The target is a STAS-like domain-containing protein from Gammaproteobacteria.

Target sequence: MDNCLISLPNEFQTLATRKTGNSARQKLLEHLSHSNKVTLDFGDSTISPSFADELIGILAKDMGFDNFKQQVRMINVSASSQAIIKHVLTQRLYSHVA

Starting nanobody, numbered sequentially along the chain: QVQLQESGGGLVQAGGSLRLSCTTSGLTSSIYVLSWFRQAPGEEREFVGAIRMSDGSTDYADSVKGRFTISRDNAKNTFYLQMNSLKTEDTAVYYCAALANVNNRYNRVRLYWGQGTQVTVSS

A model of the two together, with the target as the first chain:
Amino acid sequence: MDNCLISLPNEFQTLATRKTGNSARQKLLEHLSHSNKVTLDFGDSTISPSFADELIGILAKDMGFDNFKQQVRMINVSASSQAIIKHVLTQRLYSHVA
Amino acid sequence: QVQLQESGGGLVQAGGSLRLSCTTSGLTSSIYVLSWFRQAPGEEREFVGAIRMSDGSTDYADSVKGRFTISRDNAKNTFYLQMNSLKTEDTAVYYCAALANVNNRYNRVRLYWGQGTQVTVSS
Repeated sequence: MDNCLISLPNEFQTLATRKTGNSARQKLLEHLSHSNKVTLDFGDSTISPSFADELIGILAKDMGFDNFKQQVRMINVSASSQAIIKHVLTQRLYSHVA
Repeated sequence: QVQLQESGGGLVQAGGSLRLSCTTSGLTSSIYVLSWFRQAPGEEREFVGAIRMSDGSTDYADSVKGRFTISRDNAKNTFYLQMNSLKTEDTAVYYCAALANVNNRYNRVRLYWGQGTQVTVSS
């Protein structure tokens, strides 16, 4: 399987908590056991910064931003969610600039 | 060929301590994160904690924070989960998992799992 789809609003009760963001990240990581790419479908849903950081920010830092860009695709991301995701990525990728 | 092998599981009384080991082999590229997970009978696998190779930082699930500690052996490919103040609800099969890239031509990251080691905490 080269691609897996996770429909965030359909598979999680909320996109507003750090705990749920961690759960989503663990599901994505499990898919990386057998797939090279995972697609996250946001369904134009509202997300919180803490959810975005736990799912996206931490993941991108952990696997490296180049790998994250190649292996994680995001679709149906509202303009407000795009801004939140960019912010959490910036925080994680620049928080340890030494 | 990537292999992770957990050891150190067993039977322990509540309040006791146990140290698990995860030995990694066959990883020709860097490990990005070494994580511990656990799965109790009839439950979903849950995150326990992780150590990040980039800066040595650790992260723990709320249920184990303050009681469990992840460390590594700098001279060897071995990681540890020190479990203190064990509770009956800590009873589970414990797995280590490595987020790593073993294909050096393409940056292809995968999650690699060990076979698991049983920890049983009796009252």

All structures and binding effects here are computed, and would need experiments to confirm them.

The first round paired L99I with L111Q in the binder's CDR3. Both leucines packed against the target's L29, and L111 also made a backbone-to-backbone hydrogen bond with target L32. With the two mutations in place, the binder was predicted to bind far worse. It had no reliable pose, so no new contacts could be read. Disturbing both partners of L29 may have been too much, though the pair could not show which mattered.

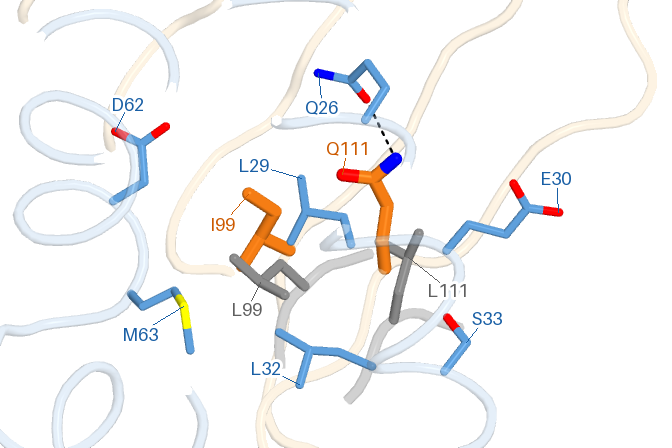
L99I and L111Q near target L29, L32 and M63, with old side chains in gray, new ones in orange and target residues in blue. The close-ups each come from a single predicted structure, whose polar contacts are dashed; only those that persist from model to model count as bonds in the text.

Round two kept the starting leucine at 99 and combined L111Q with D55F, at a CDR2 position with no steady target contact. In the model, this variant looked like neither a better nor a worse binder than the current lead, and it was set aside. Q111 still packed on target L29, kept the backbone bond to L32 and added one to S33. F55 met target K61, and binder Y32 met target M63. Glutamine seemed tolerable at 111, perhaps because a backbone bond depends little on the side chain. That cast suspicion on L99I.

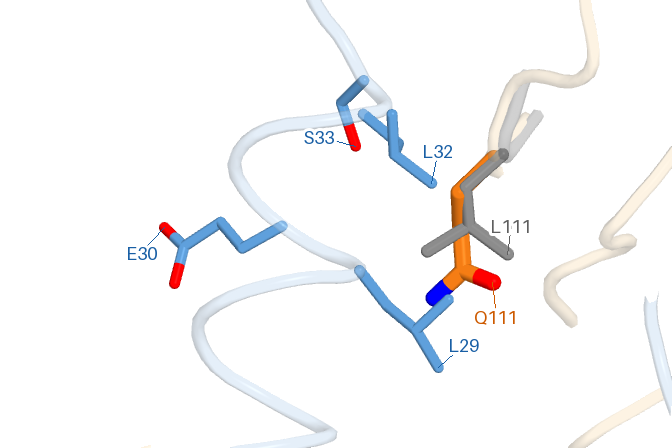
L111Q beside target L29, L32 and S33.

Next came T28I, at a CDR1 residue with no lasting hold on the target. Predicted binding stayed about the same, and the mutation was not kept. The isoleucine made no steady contact either, which probably explains the result. Elsewhere, binder L111 picked up packing on target L32, and binder D59 no longer sat near the like-charged target E54.

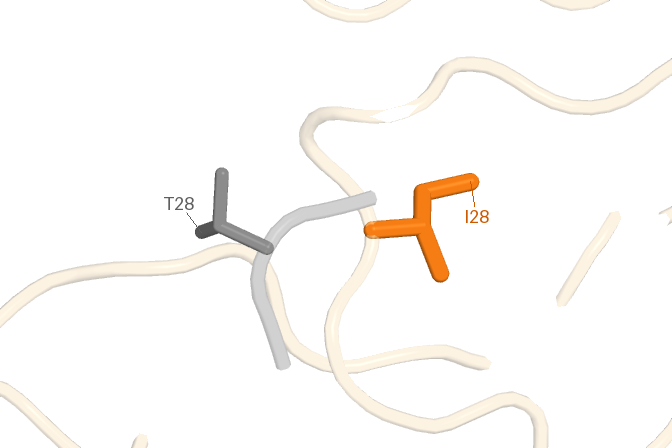
T28I, with no target residue close enough to draw.

Round four brought L99I, N107S and V109I to CDR3. L99 rested on target L29, while N107 only grazed N67, Q70 and Q71. V109 packed on target M63 and N67 and hydrogen-bonded to Q71 through its backbone. With these three in place, the binder was expected to bind far worse, and no dependable pose emerged. L99I was again a suspect, since isoleucine branches closer to the backbone than leucine, but extra bulk at 109 could also have hurt.

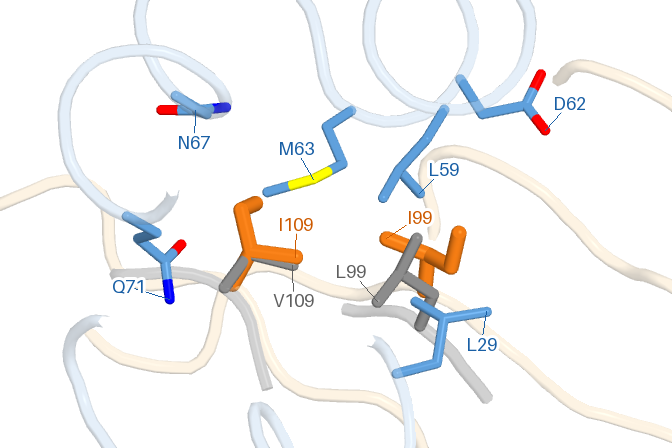
V109I and L99I among target L29, M63, N67 and Q71.

R52M and L111F followed. In CDR2, R52 packed on target D62 and formed a salt bridge with it, despite lying near the positive target R25. L111 had its contacts with target L29 and L32. The variant looked like a far worse binder in the prediction, with no settled pose. Methionine cannot make a salt bridge, and phenylalanine may have crowded L29, so either could have been responsible.

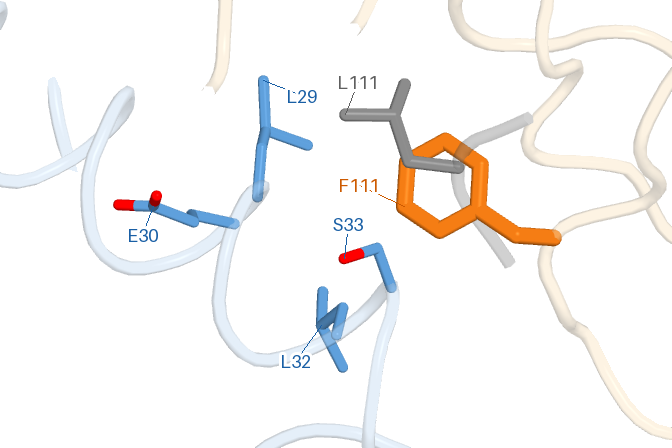
L111F near target L29, L32 and S33.

Round six tried R105P, at a CDR3 position without steady target contact. This binder was predicted to bind more tightly, and it became the current lead. The proline made no steady contact either, so the interface offered no direct explanation. Proline restricts the backbone and may have helped hold the loop in a useful shape.

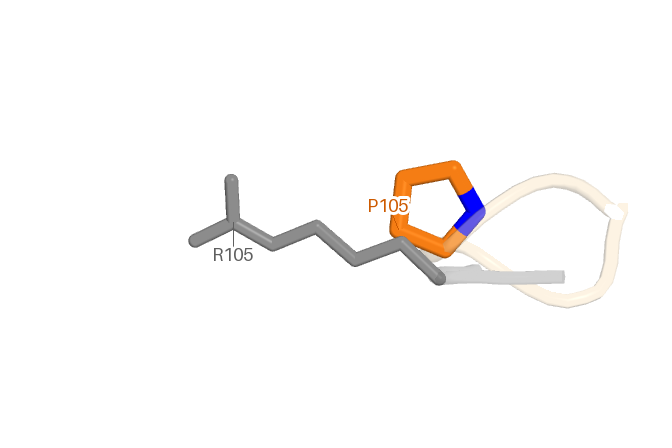
R105P, with no target residue near enough to show.

On that background, L99I was paired with R110Y. L99 lay against target L29. R110 hydrogen-bonded to the backbone of target L32 and S33 and to N36, and packed on H34 and S35. With both mutations in place, modelled binding was far worse and the pose uncertain. A rigid tyrosine would struggle to copy arginine's spread of hydrogen bonds, but L99I made the blame hard to assign.

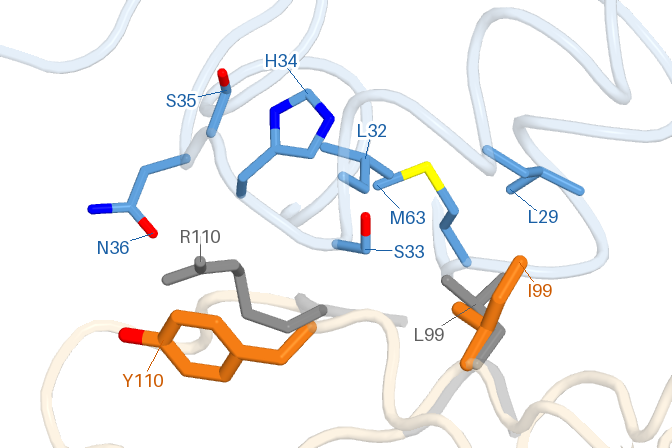
R110Y and L99I laid onto the earlier design's pose, near target L29, S33 and N36.

Round eight combined V33I, R52K and L111R. The binder's V33, in CDR1, packed on target D62, the salt-bridge partner of R52. L111 bonded to the backbone of target L32 and packed on S33. The variant looked like a far worse binder than the current lead, with no trustworthy predicted pose. Lysine keeps the charge at 52 but not arginine's geometry, and the larger residues at 33 and 111 may also have fitted poorly.

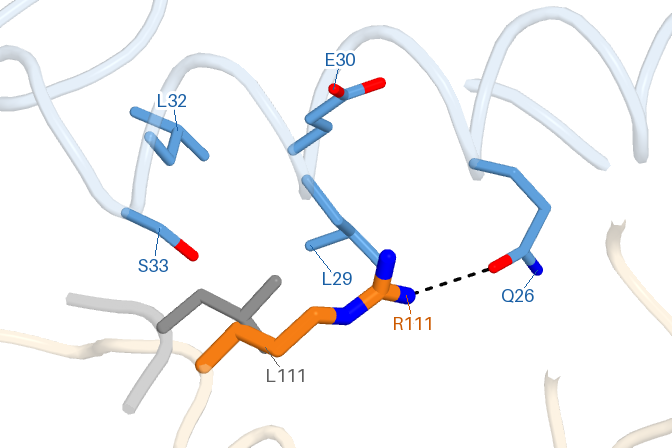
L111R alongside target L29, L32 and S33.

V33Q and N107D came next, replacing the valine against target D62 and an asparagine that brushed target N67 and Q70. This binder was predicted to bind far more loosely, and it could not be placed with confidence. A long polar side chain may not suit the valine's spot, although the new negative charge at 107 could have contributed.

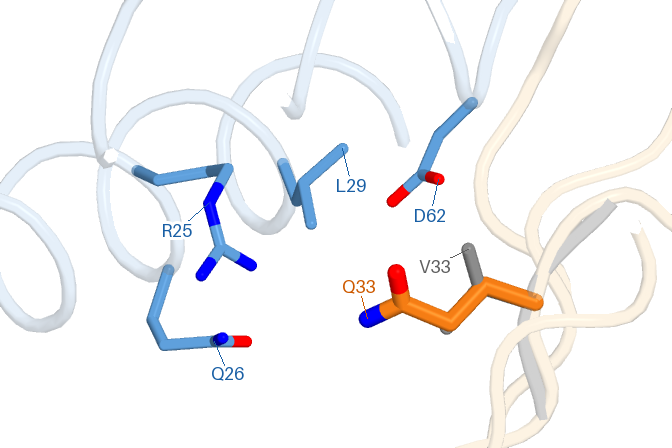
V33Q laid onto the earlier design's pose, near target R25, L29 and D62.

Round ten tested Y106S and R110H. Y106 had no steady contact, whereas R110 reached along the target from L32 to N36. With these in place, the binder was expected to bind far worse, and its pose was unresolved. Histidine is shorter than arginine and mostly uncharged, so it may have fallen short of that stretch. An effect of Y106S on the loop remained possible.

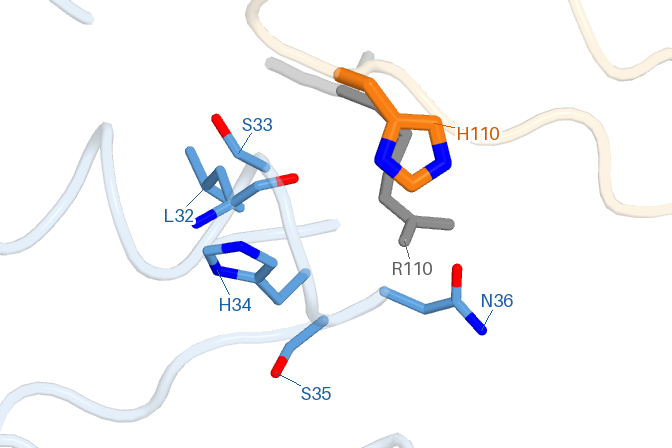
R110H beside target L32, S33, H34, S35 and N36.

Then came Y32N and N104G. The binder's Y32, in CDR1, packed on target D62 and hydrogen-bonded to N67, while N104 had no steady partner. The variant looked like a better binder in the model and became the current lead. N32 hydrogen-bonded to the backbone of target D62, and G104 stayed out of contact. Binder N101 gained a hydrogen bond to target N67, and R108 gained bonds to N36 and, through its backbone, N67. R110 let go of target S35 and N36. The smaller residue at 32 may have made room for CDR3, or glycine may have eased a turn in the loop.

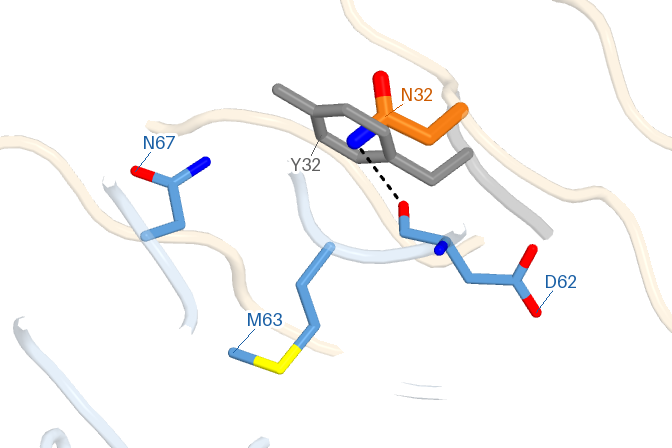
Y32N near target D62, M63 and N67.

Round twelve changed only V109L. The valine packed on target M63 and N67, with a backbone bond to Q71. The mutant was predicted to bind far more loosely. The pose shifted, L109 had no steady contact, and binder R108 lost its backbone bond to target N67. The site seemed sized for valine, a reading that also fitted the earlier variant containing V109I.

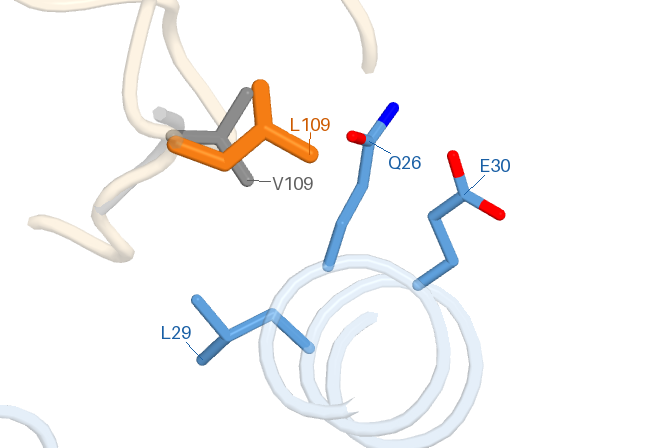
V109L with the old binder laid onto the new pose, near target Q26, L29 and E30.

V33R, R52K and R108H were tried together. V33 and R52 both met target D62, while R108 bonded to target N36 and N67 and packed on Q71. With all three in place, computed binding was far worse, with no convincing pose. An arginine near an aspartate might seem attractive, but target R25 was also nearby, and every larger residue tried at 33 had appeared in a much weaker prediction. None had been tested alone.

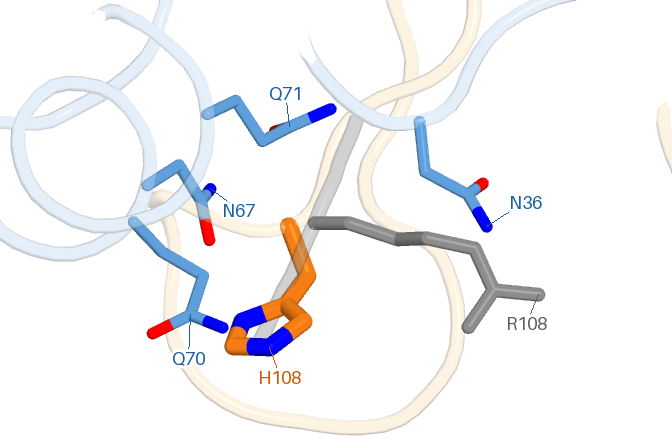
R108H laid onto the earlier design's pose, near target N36, N67 and Q71.

Round fourteen paired N32D with R108G. N32 hydrogen-bonded to the backbone of target D62, and R108 spanned target N36, N67 and Q71. The variant looked like a far worse binder, and the model found no firm pose. Aspartate lacks asparagine's side-chain hydrogen-bond donor and would put a negative charge beside D62, while glycine removes the side-chain packing at 108. Either loss could explain the result.

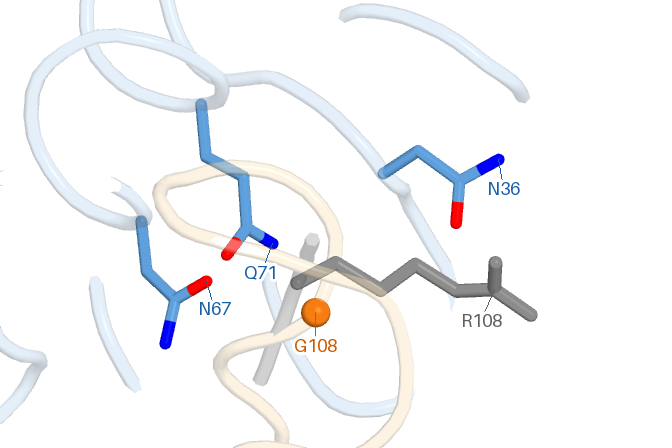
R108G laid onto the earlier design's pose, beside target N36, N67 and Q71.

N103P, Y106Q and R110K followed, all in CDR3. N103 and Y106 had no steady contacts, and R110 by now bonded only to the backbone of target S33. This binder was predicted to bind more tightly and took over as the current lead. P103 stayed clear of the target, Q106 grazed target Q70, and K110 packed on S33. These modest contacts did not explain the gain. Another proline may have steadied the loop, and lysine retained a long, positive side chain, but no single mutation could be credited.

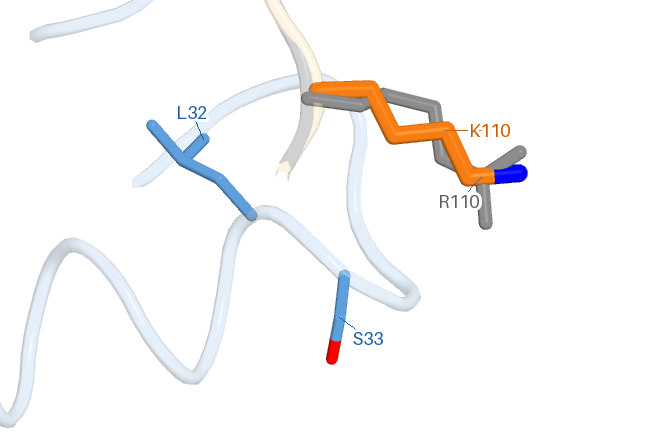
R110K next to target L32 and S33.

Round sixteen tried R108M, where arginine packed on target N36 and Q71 and made a backbone bond to N67. With methionine in place, the binder was expected to bind about the same, so the current lead stood. M108 preserved those contacts. Binder N107 gained a backbone bond to target Q70 and W113 a hydrogen bond to target S33, while K110 lost its packing. Length appeared to matter more than charge at 108.

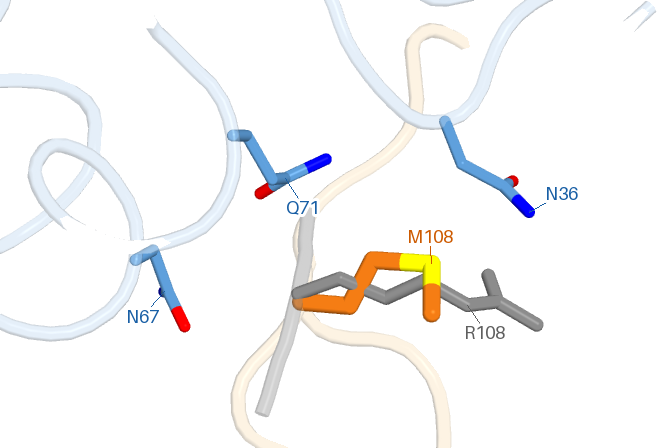
R108M among target N36, N67 and Q71.

L99V shortened a leucine that now packed on target L29, D62 and M63. The variant looked like a far worse binder in the prediction. V99 reached only L29. Binder R52 lost its packing on target D62, and L111 lost its backbone bond to L32 and its packing on S33. New contacts, from F47 to target N22 and from L111 and W113 to S33, evidently did not compensate. Valine and isoleucine both branch next to the backbone, so leucine's shape was probably what this site needed.

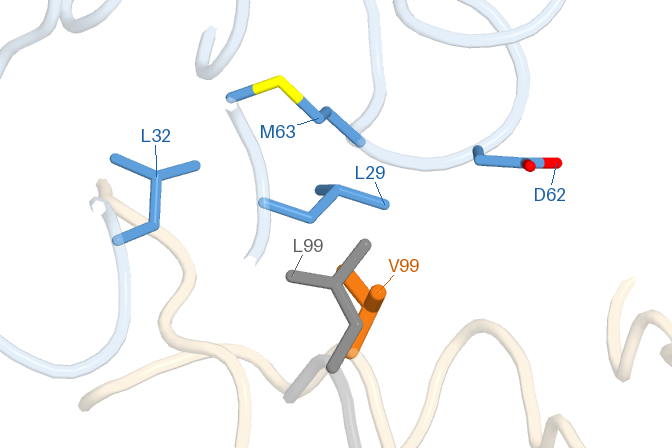
L99V near target L29, D62 and M63.

The best design carried Y32N, N103P, N104G, R105P, Y106Q and R110K. It was predicted to bind far better than the starting nanobody, with a confidently modelled interface.

Final sequence: QVQLQESGGGLVQAGGSLRLSCTTSGLTSSINVLSWFRQAPGEEREFVGAIRMSDGSTDYADSVKGRFTISRDNAKNTFYLQMNSLKTEDTAVYYCAALANVPGPQNRVKLYWGQGTQVTVSS

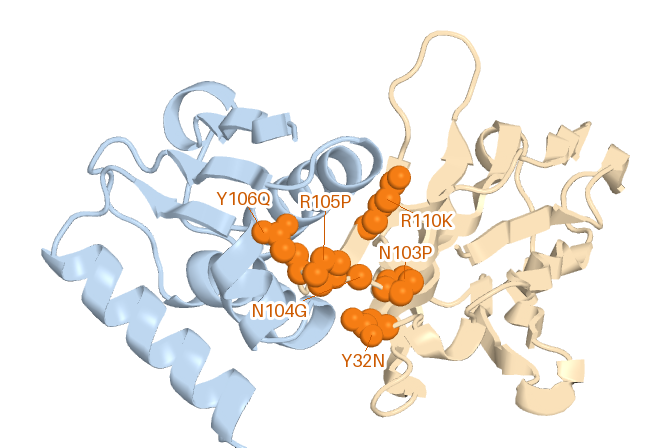
The final complex, with the target in pale blue, the binder in pale orange and side chains that differ from the start as orange spheres.

Against this target, the predictions favor leucine at binder position 99, against target L29, D62 and M63, and valine at 109, against M63 and N67. Even conservative single swaps at those positions were costly. Around target D62, they favor a small valine at 33, the R52 salt bridge and a neutral hydrogen-bond donor at 32, though that evidence came from combined mutations. Position 111 supplies a backbone bond to target L32 and accepted leucine or glutamine, while F47 packs on target Q26 and N101 bonds to N67. Long, flexible side chains suit the edge: arginine or methionine at 108, and lysine or arginine at 110.

The predictions argue against shortening or rebranching L99 and enlarging V109. More tentatively, they disfavor bulk at 33 or 111, negative charge at 32, losing R52 and putting rings at 108 or 110. Every predicted gain included a proline or glycine at positions 103 to 105, which suggests preserving the core contacts while tuning the part of CDR3 that stays off the target.